Side-chain preferences of a nanobody designed against an ApaG domain-containing protein

The target is an ApaG domain-containing protein from Verrucomicrobiota.

Target sequence: MASVTGPTPLVLANVQPTGKELPGLRVTVDKVVHHRDVNFPPETPHAFVYFLTISNLSQETVKLLGRKWIIRAPDGTIEIVEGDGIVGETPTLPPGEKFSYNSYHLAGGPLTAEGSFHGTTQSGERIYTRIPVFALTPPSDPS

Starting nanobody, numbered sequentially along the chain: EVQLVESGGGLVQAGGSLRLSCVASGITLNSPFLAWYRQPPGNERDWVATIGNDNTDYADSVKGRFTVSRDNAKNTLYLQMNSLEPEDTATYYCWDYERDIWGQGTLVTVSS

All structures and effects on binding described here are computed, not measured.

What happens when the starting binder takes P32I in CDR1 and G52V in CDR2? The variant is a poorer predicted binder, so the start remains the current lead. Binder P32 rests against target V49 and N102, while G52 only grazes target Y104. Branched side chains may crowd these spots, but the variant cannot be placed reliably on the target, and neither mutation can be blamed alone.

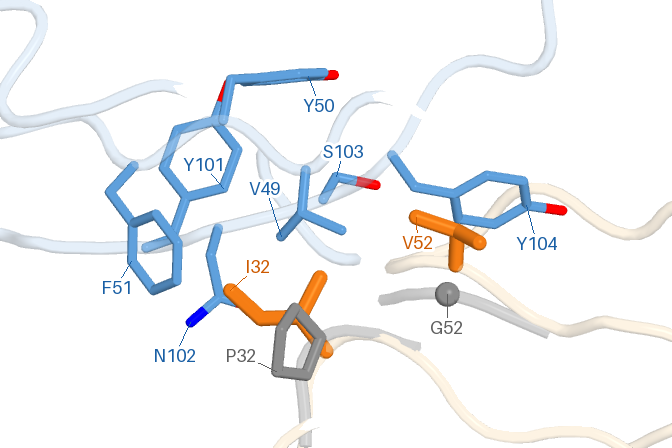
P32I and G52V are overlaid on the earlier pose near target V49, N102 and Y104, with old side chains gray, new ones orange and target residues blue. These views use one predicted model apiece and draw its polar contacts as dashes; the text goes by what most predictions agree on, which may be fewer bonds.

How does the binder fare with T50F and D57L in CDR2? It comes out behind in the prediction, and both mutations are dropped. T50 and D57 lie against target Y104, and D57 also hydrogen-bonds to it and touches target L106. With no dependable model of the variant, the bulk of phenylalanine and the loss of a polar group at 57 are both possible causes.

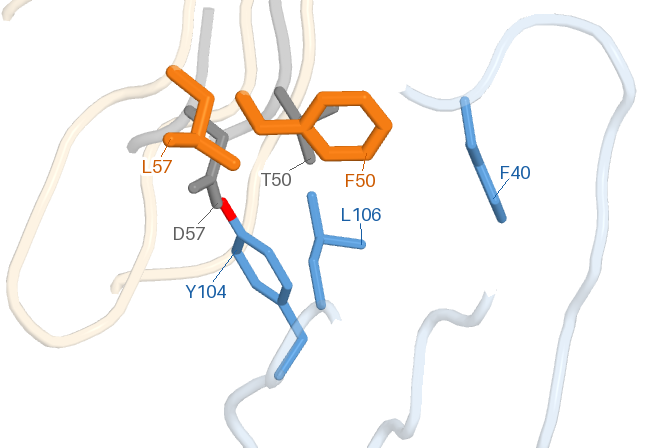
T50F and D57L are shown with target F40, Y104 and L106.

What does N55R do in the same loop? It is predicted to improve binding, and this variant becomes the current lead. The asparagine hydrogen-bonds to target S103 and the backbone of Y104. Arginine gives up those bonds but stays against Y104 and adds packing and a hydrogen bond with target H105. Its longer reach, ending in a polar group, probably suits this stretch of strand.

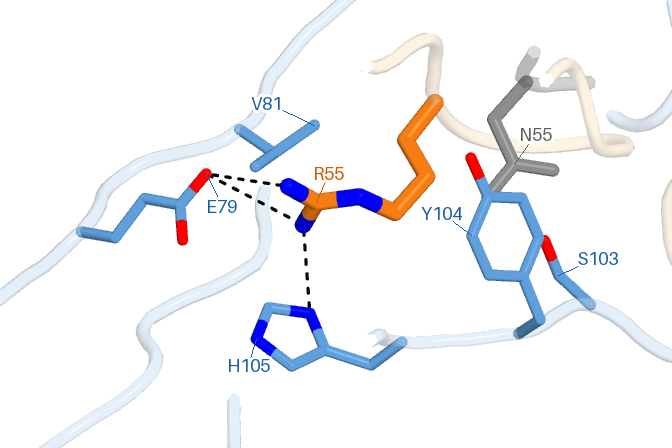
N55R is shown with target E79, V81, S103, Y104 and H105.

What if that position becomes leucine, through R55L? The calculation strongly disfavors it, so R55 stays. No trustworthy pose emerges, but a leucine side chain cannot make arginine's hydrogen bond to target H105. Since asparagine also does better here, the site seems to call for polarity.

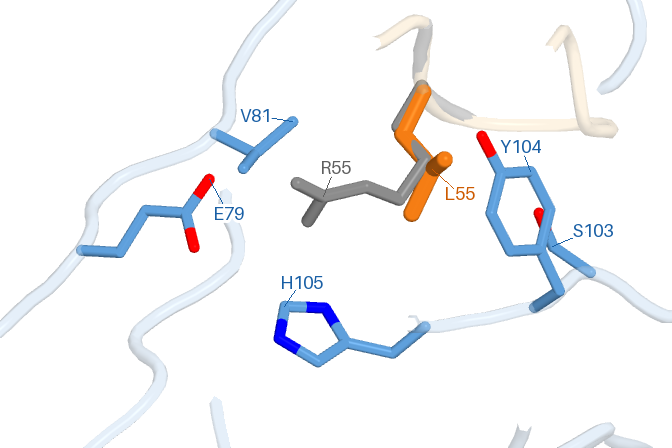
R55L is overlaid on the earlier pose beside target E79, V81 and H105.

How does the neighboring mutation D54Y turn out? The variant is far inferior by the score and is set aside. Binder D54 forms a salt bridge with target R67 and hydrogen bonds with target Y50 and Y101. Tyrosine's placement is uncertain, but a large neutral ring is unlikely to reproduce a network built around a small carboxylate.

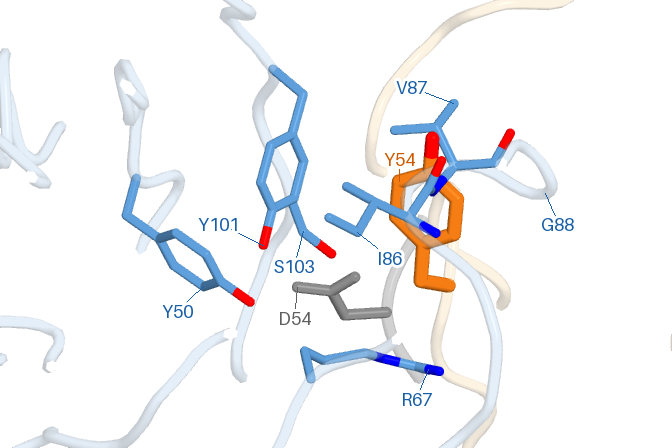
D54Y is overlaid on the earlier pose among target Y50, R67, Y101 and S103.

What is the effect of F33R in CDR1? It is predicted to impair binding severely, and F33 is retained. The phenylalanine sits against target F40, A47 and Y104, a largely nonpolar patch. Burying a charge there is probably costly, though the variant yields no reliable complex to inspect.

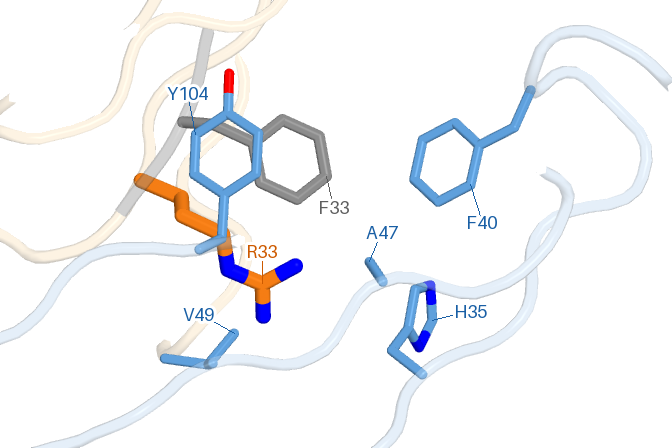
F33R is shown with target F40, A47 and Y104.

How do P32Q and G52S perform together? The pair comes out ahead in the prediction and joins R55 in the current lead. Where proline touches target V49 and N102, Q32 touches V87, N102 and S103, and its backbone hydrogen-bonds to N102. S52 settles against target Y104, which glycine only brushes. Elsewhere, binder N53 trades its hydrogen bonds to target N102 for one to the backbone of V87, binder D46 gains one to target N39, and binder F33 loses contact with target F40. Set beside the earlier isoleucine and valine, this suggests that a polar pair fits better, without showing which mutation matters more.

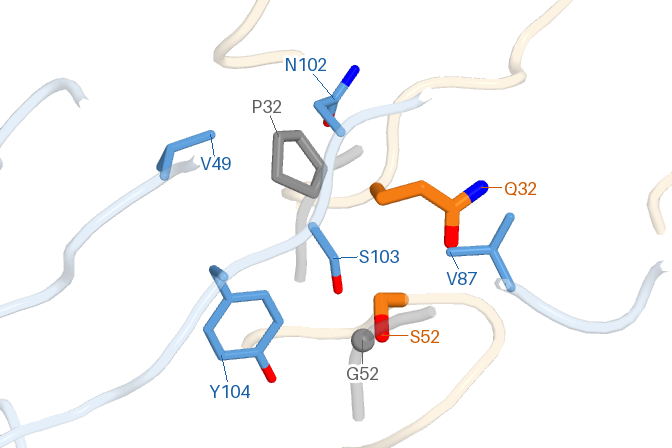
P32Q and G52S are shown with target V49, V87, N102, S103 and Y104.

What follows from combining D54R and Y58F? The result is a much poorer predicted binder, and neither is kept. In the current lead, D54 leans on target V87 and Y58 hardly reaches target P41. Arginine might be repelled by nearby target R67, but the variant's pose is unresolved and the two effects cannot be separated.

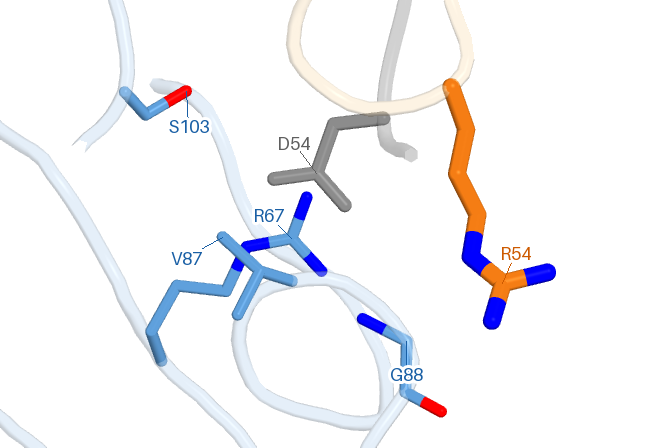
D54R is overlaid on the earlier pose near target R67, V87 and S103.

Where do Q32P and the CDR3 mutation Y97G leave the design? It falls far behind in the prediction, leaving the current lead unchanged. Proline may undo the contacts of Q32 with target V87, N102 and S103, while glycine removes the ring that lies against target H35 and V49. Either loss could explain why no convincing complex is found.

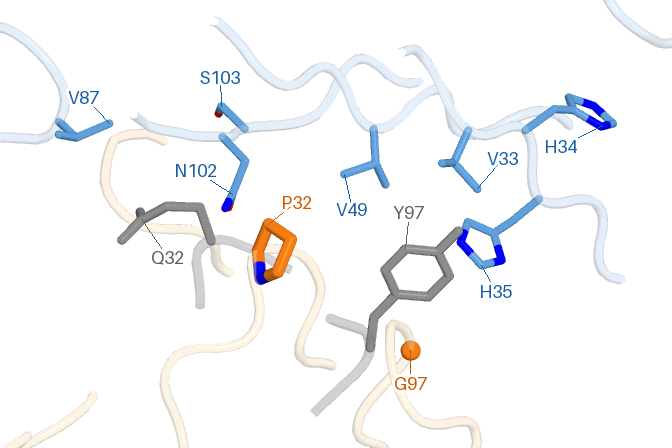
Q32P and Y97G are shown with target H35, V49, V87 and N102.

What about D57N with E98T? This combination is heavily disfavored by the calculation and is discarded. Binder D57 hydrogen-bonds to target Y104, and binder E98 to target N102. Both mutations remove a negative charge, and threonine may be too short to replace glutamate, but without a settled pose the cause stays open.

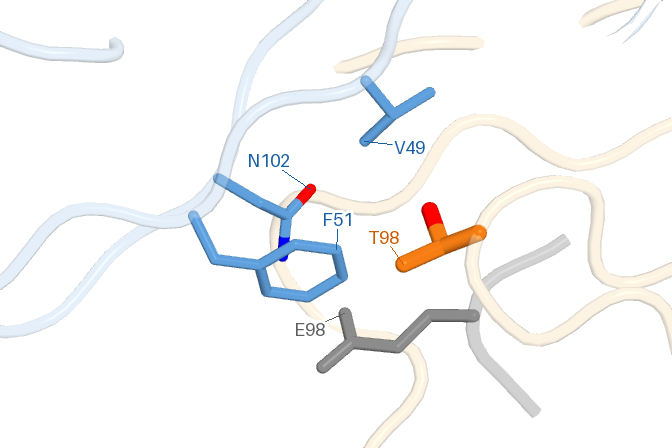
E98T is shown with target V49, F51 and N102.

How does N53V in CDR2 compare with the current lead? By the score it is far inferior, so N53 remains. The asparagine nestles against target V87 and hydrogen-bonds to its backbone. Valine offers nonpolar surface but no side-chain hydrogen bond, which may be why the variant finds no well-defined position.

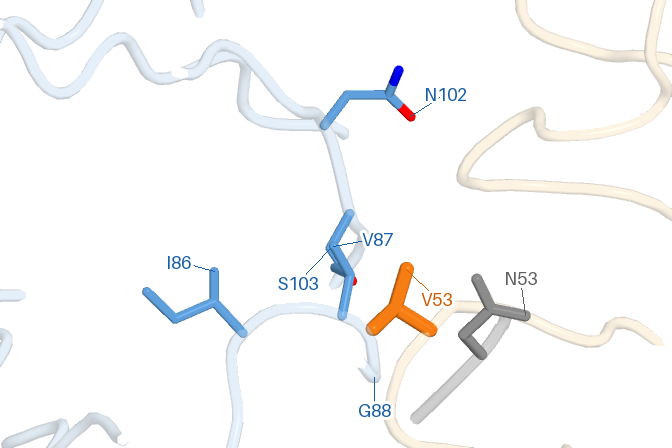
N53V is overlaid on the earlier pose beside target I86, V87 and G88.

What does exchanging one aromatic ring for another, Y97W, bring? Predicted binding is greatly impaired, and tyrosine is kept. Y97 fits against target H35 and V49. Tryptophan is larger and lacks the hydroxyl, so aromatic character alone appears insufficient, although its own contacts cannot be assigned.

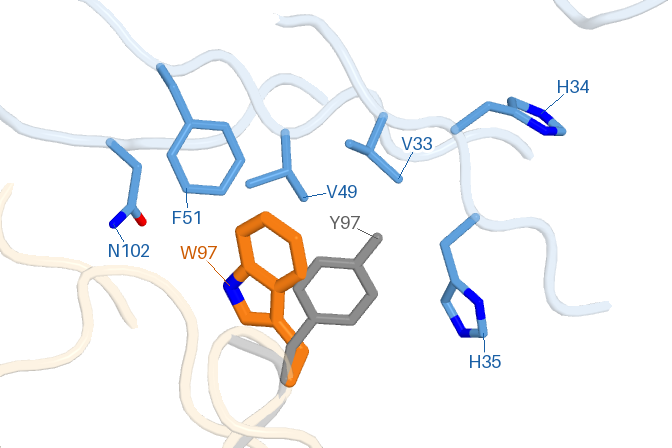
Y97W is overlaid on the earlier pose near target H35, V49 and F51.

What happens with T50A and S52R? They give a far poorer predicted binder and are not carried forward. T50 and S52 both touch target Y104. Alanine may leave a gap and arginine may overfill the space, but the modelled complex is too uncertain to tell.

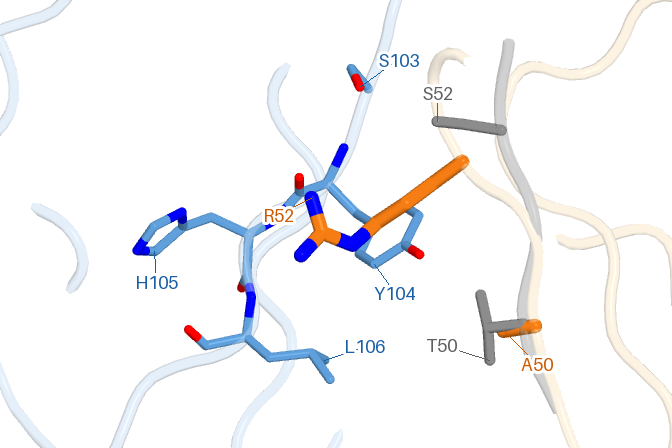
T50A and S52R are overlaid on the earlier pose along target S103, Y104, H105 and L106.

How does the design respond to D54L? The calculation disfavors it by a wide margin, and D54 stays. The aspartate's contact with target V87 in the current lead does not explain this, since leucine could pack there too, and the variant has no clear pose. Together with the tyrosine and arginine variants, the result suggests a need for a small acidic group near target R67.

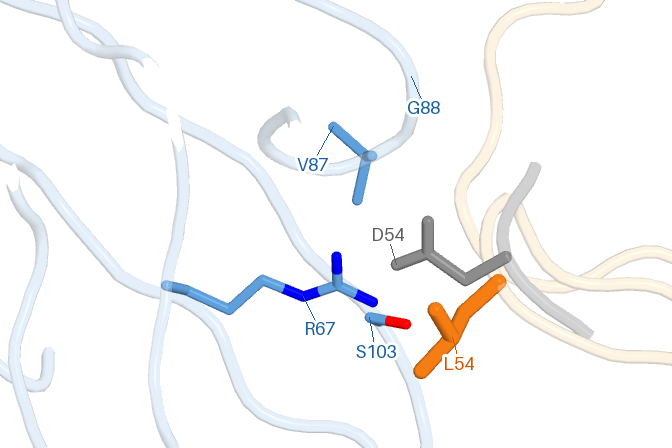
D54L is overlaid on the earlier pose near target R67, V87 and S103.

What does D57Q do? It is predicted to improve binding greatly and enters the current lead. Aspartate hydrogen-bonds to target Y104, whereas glutamine bonds to the backbone of target L106 and keeps the packing against that residue. The binder also shifts: F33 gains contact with target F40 and L106, while Q32 meets target Y104, leaves V87 and S103, and loses its backbone bond to N102. The longer neutral amide may allow a better seating overall. Leucine lacks that amide and asparagine is shorter, though each appears only alongside another mutation.

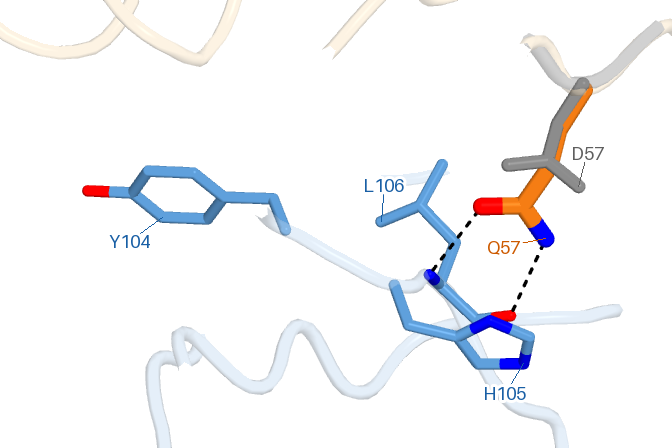
D57Q is shown with the old binder overlaid on the new pose, beside target Y104, H105 and L106.

How do F33K and Y97D fare together? They come out far behind in the prediction, and both are rejected. Binder F33 lies against target F40, Y104 and L106. Binder Y97 hydrogen-bonds to target H35 and touches H35, D37, F40 and Y104. No credible pose is obtained, but replacing both rings with charges probably strips away packing and may put an acid beside target D37.

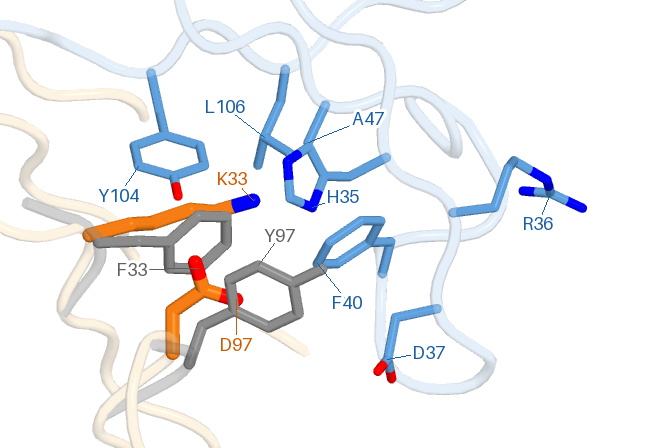
F33K and Y97D are overlaid on the earlier pose among target H35, D37, F40, Y104 and L106.

The best design overall carries P32Q, G52S, N55R and D57Q. It is a far better predicted binder than the start, and its interface is modelled with confidence.

Final sequence: EVQLVESGGGLVQAGGSLRLSCVASGITLNSQFLAWYRQPPGNERDWVATISNDRTQYADSVKGRFTVSRDNAKNTLYLQMNSLEPEDTATYYCWDYERDIWGQGTLVTVSS

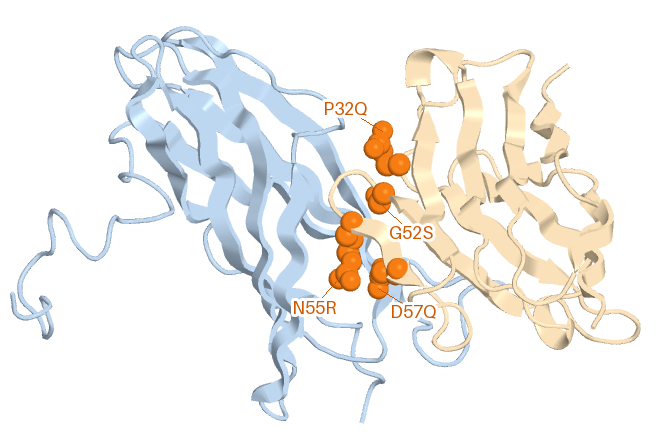
The whole final complex is shown with the target pale blue, the binder pale orange and the side chains that differ from the start as orange spheres.

Against this target, the predictions favor a polar CDR2 running along target Y101 to L106. In the final model, binder S52 hydrogen-bonds to target S103 and the Y104 backbone, while the amides N53 and Q57 bond to the target backbone at N102 and L106. Two opposite charges complete the loop: binder D54 pairs with target R67 and hydrogen-bonds to Y50, W69 and Y101, and binder R55 pairs with target E79 and bonds to H105. In CDR1, Q32, favored jointly with S52, rests on target N102 and Y104.

Around target F40 and Y104, the predictions favor phenylalanine at binder position 33 and tyrosine at 97. Binder Y37, W47, W95 and W102 add packing along target N39 to P41, though no variant tests them. The changes to avoid are charges in place of the rings at 33 and 97, tryptophan at 97, bulky replacements for D54, and nonpolar side chains at the hydrogen-bonding positions of CDR2.